# Side-chain edits at the interface of a nanobody and a DUF4263 protein

The target was a bacterial DUF4263 domain-containing protein.

Target sequence: MTTVQELDLELSFPGAKAVIHFDDNDYHASSTVQRVDFIAEYEAHYLFIEIKDPDIPTAQNPAAFLAKFNSGKLVQSLAGKFRDTQFFRSAQGKNDRKVLYLVLLSMQSLDDALLLAKQDELRKAIPIRHADWADDCAASCIILNFEQWKRQFGEQSLRRISEGAA

Starting nanobody, numbered sequentially along the chain: QVQLQESGGGLVQPGGSLRLSCAASGSISNAFEIGWYRQAPGKQREPVAISLFGGSPLYAEPVKGRFTISRDNAQNKVYLQMNSLKPEDTAVYYCWLLVLEDDGGSWGQGTQVTVSS

Co-folded model of the target and the binder:
């Protein structure tokens, strides 16, 4: 079981063949190409994973994150990361499988309808599909909270490091 | 790849109810995402109700409290109960299923819902 860490969060991806810390400085530190946090590789698909943790216990400016969320800046940033990551992967010759874009968002106060609306806004901003394209550029784009992540990947797939020294 | 077929659409008066059904050709028990989307004429397809595996459903604001998504894993069916229908609910409704093991998601063909007096 491959385990990775992003700040105060520990994640695992049961069944993944590999997990790449894709925005690590040891991988092509190009300042002109954005990158998602992780790529998890499976037999038939890739996961592109971006993590936003405004609820990290040491957070000092939750109003700033909310402003970014409400203004559409968060969506534009997430869309840019996906597009640049796809470009980078295509240039590596690793565009041989379908991609699922997962955004893990810790924001506990987020209303469910607002989460769904932001997910849809993100899908359109990437965009996942265009009338001129033969196929969608991703299988889907999903914003998950912690509970939804654990339901999908297992209870042990995600923990906040500061809350539980195991 | 799983095949999806919607049914249960039709013409209904405002305030009425419809129940949409989506039959899947394979198991939905391990689906990453199950949902209903809709597309009104001249508009982009938009989410209505989404259920992630094992989680509570998410509803779009215009349908919250009026629509209920449910599933029958034994029969591989997904439902959308639509109550208190309004003219703005008029659209083609699409079933969506994402199974990671099957290399992506599947859309149904859509079922028309028309709310008009």
């Amino acid at each position: 079981m491959t385990t990775v860490q992003e700040l105060d969060l520990e994640l695992s991806f049961p069944g993944a063949k590999a997990v790449i810390h894709f925005d690590d400085n040891d991988y092509h530190a190009s300042s002109t190409v954005q990158r998602v946090d992780f790529i998890a590789e499976y037999e038939a698909h890739y996961l592109f994973i971006e993590i936003k943790d405004p609820d990290i216990p040491t957070a000092q400016n939750p109003a700033a994150f909310l402003a970014k969320f409400n203004s559409g800046k968060l969506v534009q940033s997430l869309a840019g990361k996906f597009r640049d990551t796809q470009f980078f992967r295509s240039a590596q010759g690793k565009n041989d499988r379908k991609v699922l874009y997962l955004v893990l968002l810790s924001m506990q106060s987020l209303d469910d309808a607002l989460l769904l609306a932001k997910q849809d806004e993100l899908r359109k901003a990437i965009p996942i599909r265009h009338a001129d394209w033969a196929d969608d550029c991703a299988a889907s784009c999903i914003i998950l909270n912690f509970e939804q992540w654990k339901r999908q990947f297992g209870e042990q797939s995600l923990r906040r490091i500061s809350e539980g020294a195991a | 790849q799983v095949q999806l077929q919607e049914s249960g659409g039709g013409l209904v008066q405002p305030g009425g109810s419809l129940r949409l059904s989506c039959a899947a050709s394979g198991s939905i028990s391990n689906a990453f995402e199950i949902g209903w989307y809709r597309q009104a004429p001249g508009k982009q397809r938009e989410p209505v109700a989404i259920s992630l595996f094992g989680g509570s459903p998410l509803y779009a604001e215009p349908v919250k409290g009026r629509f209920t998504i449910s599933r029958d894993n034994a029969q591989n069916k997904v439902y959308l109960q639509m109550n208190s229908l309004k003219p703005e609910d008029t659209a083609v409704y699409y079933c969506w299923l994402l199974v990671l093991e099957d290399d992506g998601g599947s859309w149904g063909q859509g079922t028309q819902v028309t709310v008009s007096s």

Nothing was measured experimentally; all structures and effects on binding were computed predictions.

## CDR1 position 33 and the neighbouring loops

The first trial introduced E33K in CDR1 and L98I in CDR3, and predicted affinity decreased sharply. Binder E33 had formed a salt bridge with target R123, while L98 had only grazed the target. The variant could not be placed reliably, plausibly in part because lysine set a positive charge against the arginine. The starting design remained the template, the best design so far and the basis for the next edits.

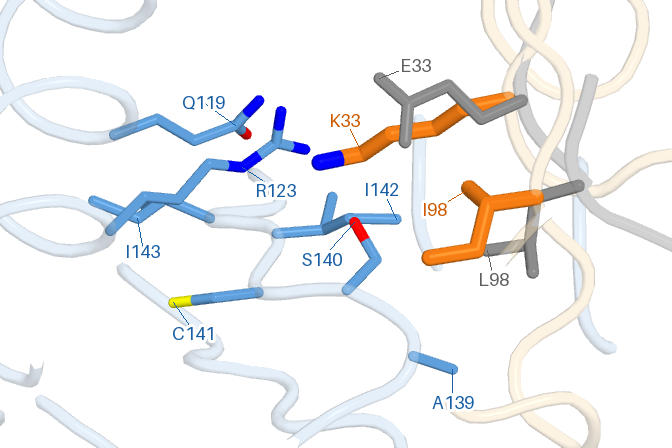
E33K and L98I on the template's pose near target R123 and I142, with old side chains gray, new ones orange and target residues blue. These views use one predicted model apiece and draw its polar contacts as dashes; the discussion ignores those that don't recur across predictions.

Carrying E33R and the CDR2 edit F53L, the nanobody was probably a far weaker binder than the template. No credible pose emerged. Since binder F53 had made only glancing contact with target R151 and Q152, charge reversal at position 33 seemed the likelier cause.

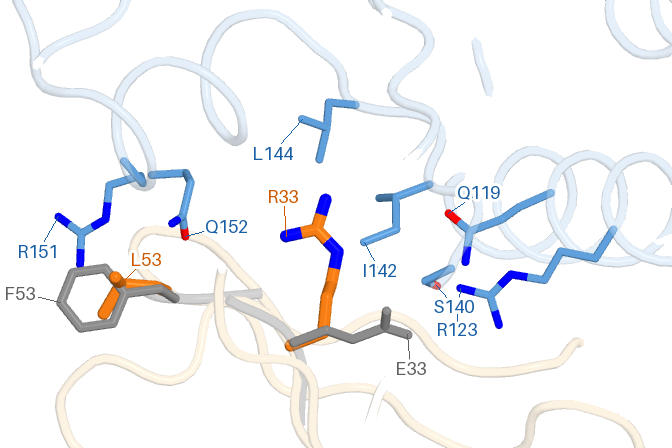
E33R and F53L on the template's pose, near target R123, R151 and Q152.

## CDR2 and the target surface around Q148 and Q152

The CDR2 edits F53Y and G55F severely compromised modelled affinity. Both original residues had lain at the fringe of target R151, and the variant had no dependable pose. A ring in place of glycine may have crowded or strained the loop, but the contacts offered no firm explanation.

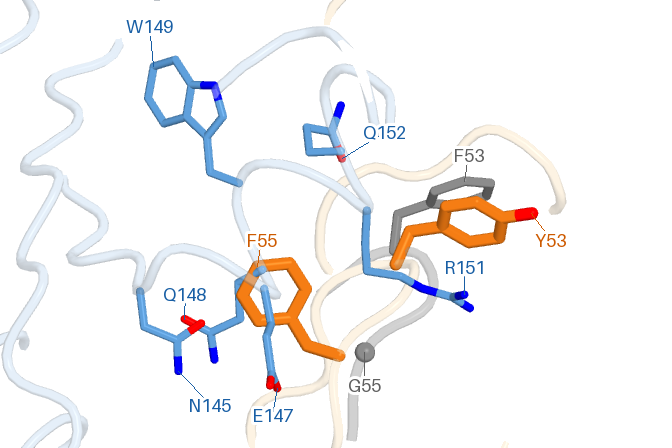
F53Y and G55F on the template's pose, near target E147, Q148, R151 and Q152.

Adding L52R and L58R to CDR2 was expected to make binding weaker. Binder L52 had rested against target I142 and Q148, and L58 against target D112. In a shifted pose, both arginines met target L116, and R52 hydrogen-bonded to target Q119, Q148 and the I143 backbone. Binder F32, however, lost target L100 and L102, suggesting that the new polar bonds did not repay the disturbed hydrophobic packing.

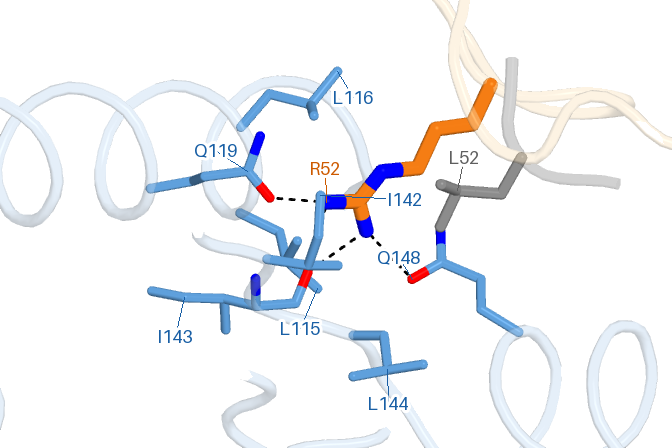
L52R among target L116, Q119, I143 and Q148.

The variant with F53R in CDR2 and G105S in CDR3 behaved as an improved binder in the predictions. Where phenylalanine had merely brushed target Q152, arginine hydrogen-bonded to it. S105 came just within reach of target A139, whereas glycine had lacked a steady partner, and binder L52 lost its packing against target I142. The hydrogen bond was a plausible source of the gain, although neither edit was tested alone. Both entered the template.

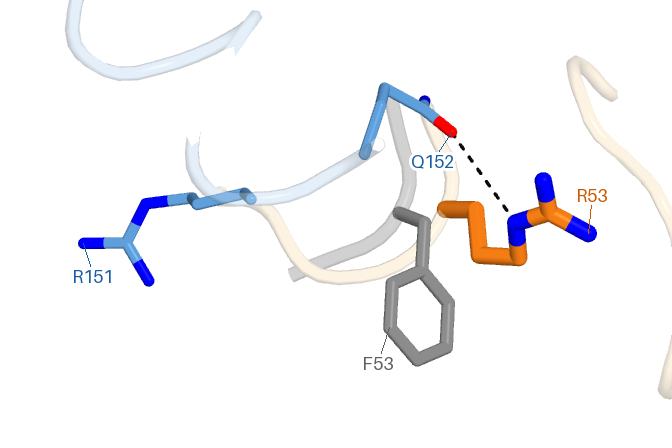
F53R beside target R151 and Q152.

## CDR1 and the target's strands and helices

The variant combining F32W in CDR1 with M58 in place of CDR2's leucine (L58M) was one to keep, being predicted to bind better. Tryptophan retained phenylalanine's contacts with target L100, L102 and Q152, gave up I142 and reached L47 and F153. Methionine, like leucine, lay against target D112. Binder L52 regained target I142, and binder L98 settled against target S140. The larger ring may have filled the hydrophobic patch more fully, though its contribution was not isolated. Both edits were carried forward.

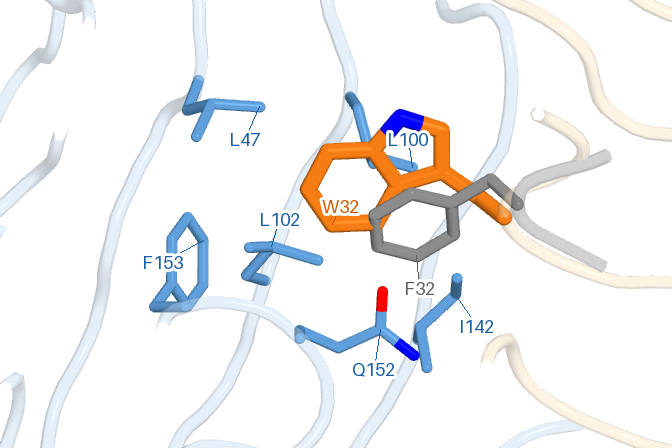
F32W among target L47, L100, L102 and F153.

With E33D and the CDR3 edit L100E, computed affinity fell steeply. No trustworthy pose was found. Aspartate kept the charge but may have been too short to bridge to target R123, while glutamate put a charge where the binder's leucine had packed against target H45 and L100. Either could have been responsible.

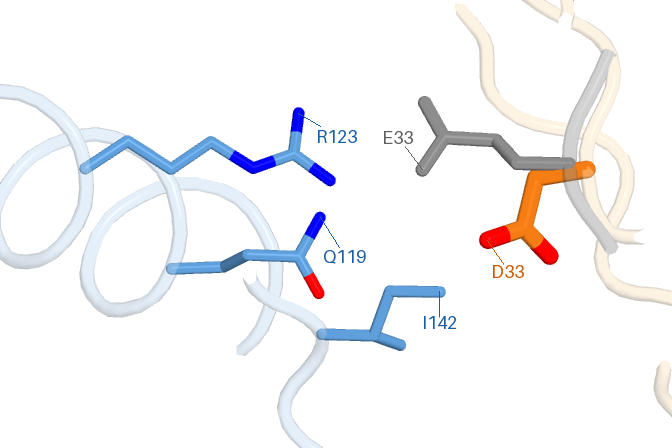
E33D on the template's pose, near target Q119, R123 and I142.

## CDR2 and CDR3 around position 33

Carrying R53V and G55Y in CDR2, the nanobody was predicted to be a weaker binder than the template. Y55 gained packing against target E147 and Q148, but V53 lost the side-chain and backbone hydrogen bonds that arginine now made to target Q152. Binder W32 also slipped from target L47. The added packing apparently did not offset these losses.

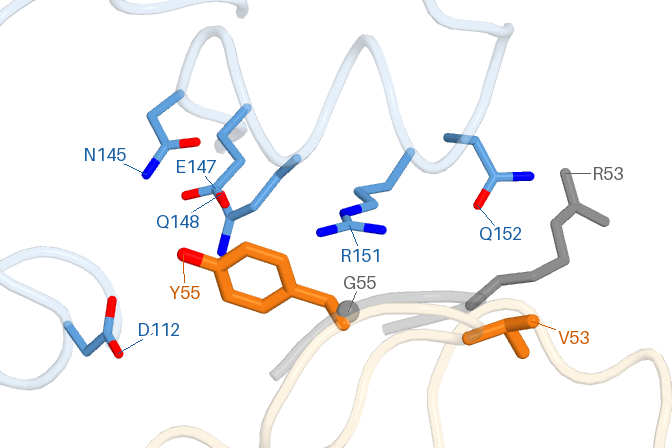
R53V and G55Y near target E147, Q148 and Q152.

Together, E33R and the CDR3 edit W96N greatly reduced predicted affinity. Binder W96 had only skimmed target A139 and S140, though it may have supported its own loop. The binding mode was unresolved, as with the earlier positive residues at position 33, consistent with repulsion from target R123.

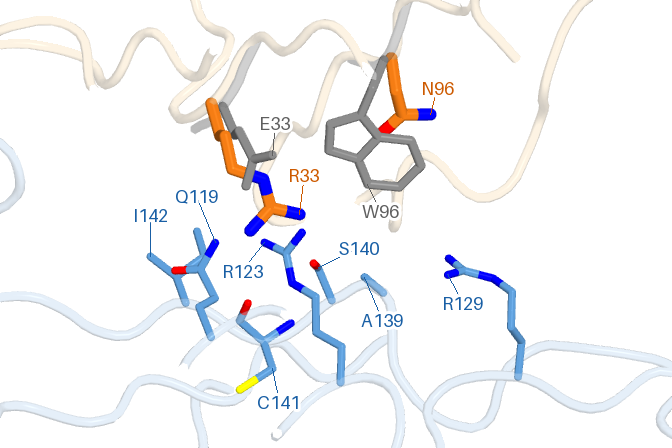
E33R and W96N on the template's pose, near target R123, A139 and S140.

Adding R53K and P57T to CDR2 was expected to leave binding about the same. Lysine lay against target Q152 without arginine's hydrogen bonds, and threonine, like proline, scarcely met target D112. The backbone bond from binder G54 to target R151 also disappeared. These hydrogen bonds therefore seemed dispensable here, perhaps because a long side chain still covered Q152. The template was unchanged.

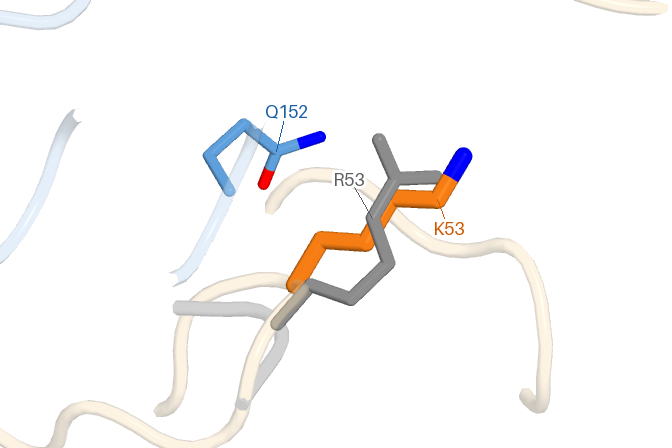
R53K beside target Q152.

The variant with E33M in CDR1 and L98I in CDR3 behaved as a poorer binder when modelled. Methionine exchanged the salt bridge for packing against target I142, and isoleucine contacted target L100, S140 and I142, where leucine had met A139 and S140. Binder S105 gained hydrogen bonds to target R129 and the A139 backbone, but framework Y37 lost its bond to target R123. Releasing that arginine probably cost more than the new contacts returned.

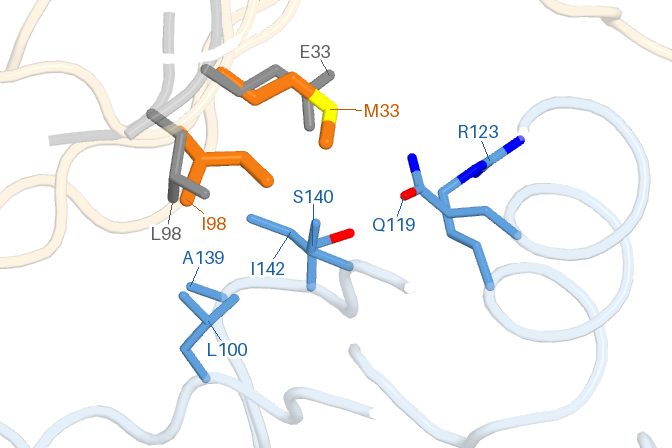
E33M and L98I among target L100, R123, S140 and I142.

The edits G54M in CDR2 and L100R in CDR3 lowered computed affinity. M54 leaned on target R151, and its backbone bonded to target Q152 instead of R151. Arginine made only marginal contact where the binder's leucine had packed against target H45 and L100, and binder W32 lost target L47 and L102. A charge beside this hydrophobic patch may have loosened it.

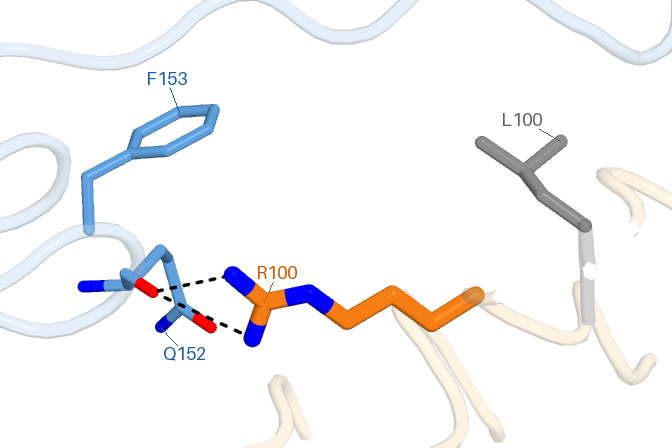
Binder L100R near target Q152 and F153, with the template laid onto the new pose.

## CDR2 and the target surface from D112 to I142

With G55R and M58H in CDR2, predicted affinity decreased greatly. The pose shifted: whereas glycine had sat near target R151, R55 formed a salt bridge with target D112 and hydrogen bonds to Q119, Q148 and the I143 backbone. Position 58 moved from target D112 to L116. Binder W32, Y37 and Q44 lost target L47, R123 and K124, respectively, so the new bonds appeared to come at the expense of the wider interface.

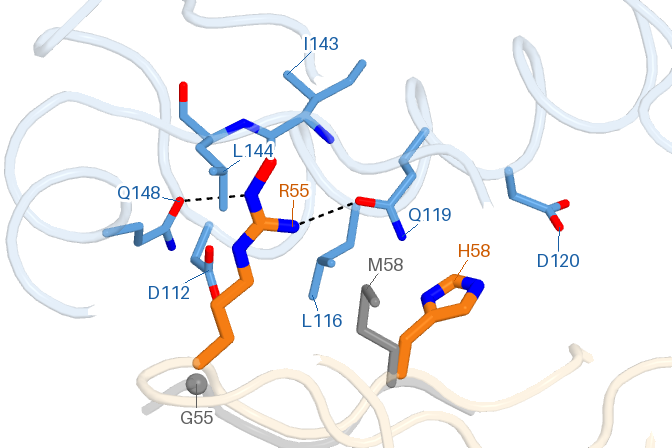
G55R and M58H near target D112, L116 and Q148, with the template laid onto the new pose.

Carrying Y59T in CDR2 and L98Y in CDR3, the nanobody was predicted to bind far more weakly than the template. Position 59 stayed on the periphery of target A113 and L116. Y98 kept leucine's contacts and added target L100, while binder W32 traded target L47 for I142. These modest changes did not explain so large a loss.

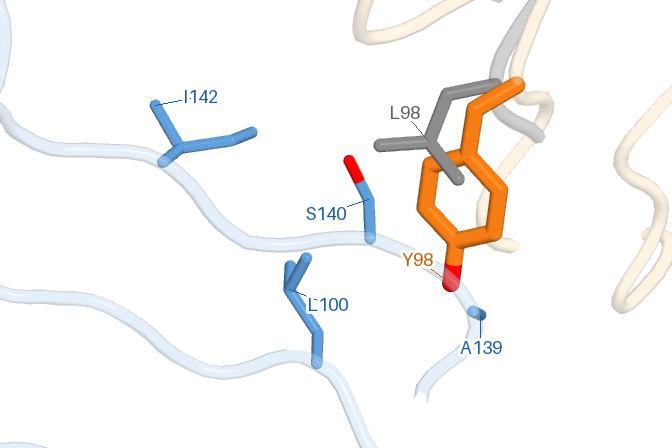
L98Y among target L100, A139, S140 and I142.

The pair E33L and M58Y severely impaired modelled affinity. The variant could not be positioned with confidence. Leucine could not form the salt bridge to target R123, and tyrosine may have been too bulky for methionine's place against target D112.

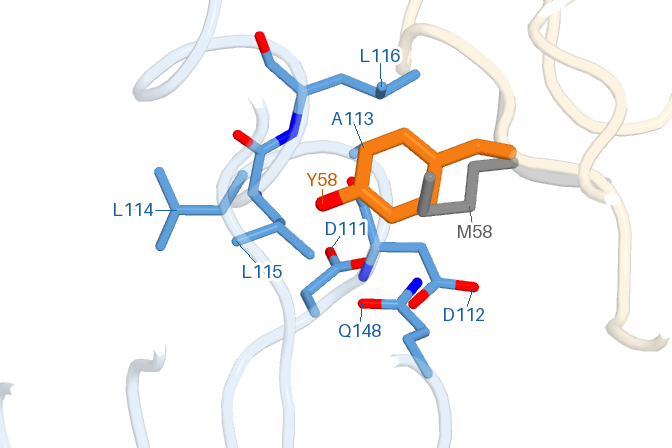
M58Y on the template's pose, near target D112, L115 and L116.

Adding E33Y in CDR1 and G54Y in CDR2 was expected to weaken binding. Y33 hydrogen-bonded to target Q119 and contacted I142, but the salt bridge was gone. Y54 lay against target R151 and Q152, its backbone bond moving from the former to the latter, and binder W32 lost target L47. The aromatic contacts seemingly failed to replace those they displaced.

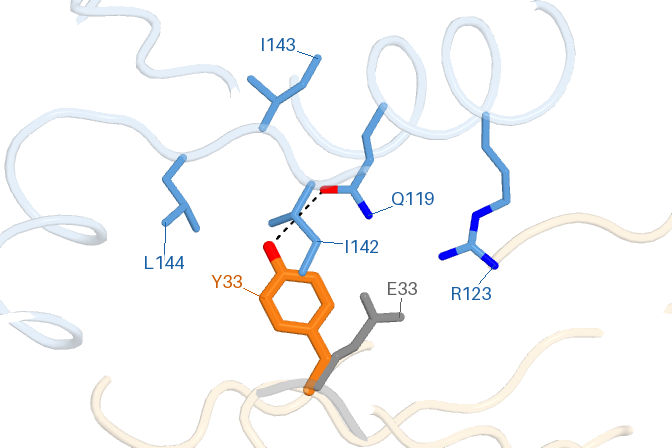
E33Y among target Q119, R123 and I142.

## The interface as a whole

The best design came from the sixth trial and carried F32W, F53R, L58M and G105S. It was predicted to bind far better than the starting nanobody, with a confidently modelled interface.

Final sequence: QVQLQESGGGLVQPGGSLRLSCAASGSISNAWEIGWYRQAPGKQREPVAISLRGGSPMYAEPVKGRFTISRDNAQNKVYLQMNSLKPEDTAVYYCWLLVLEDDGSSWGQGTQVTVSS

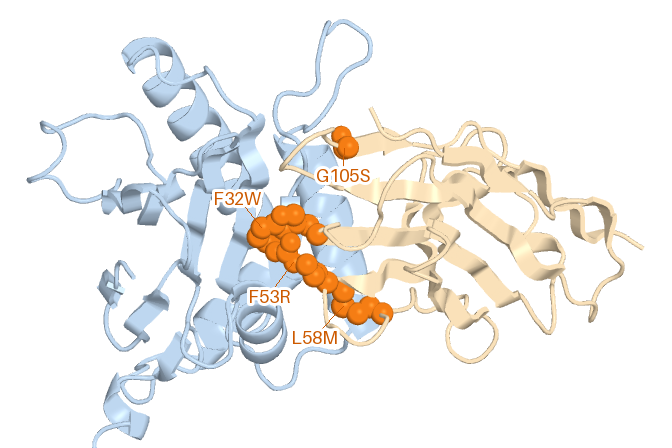
The final complex, with the target pale blue, the binder pale orange and side chains that differ from the start as orange spheres.

The predictions favored a large aromatic residue at binder position 32, with tryptophan covering target L47, L100, L102 and F153. They also favored glutamate at 33, paired with target R123 alongside binder Y37. Every variant that replaced E33 fared worse, although each carried a second edit. A long, positively charged residue, arginine or lysine, suited position 53 against target Q152. Nonpolar side chains at binder positions 50, 52, 58, 98 and 100 supplied the surrounding packing, and glycine was preferred at 54 and 55.

As far as paired edits could show, the features to avoid were a positive charge at 33, bulk at 54 or 55, and charged replacements for the binder's leucines at 52 and 100. New hydrogen bonds brought no net predicted benefit when they came with a shifted pose and the loss of established contacts.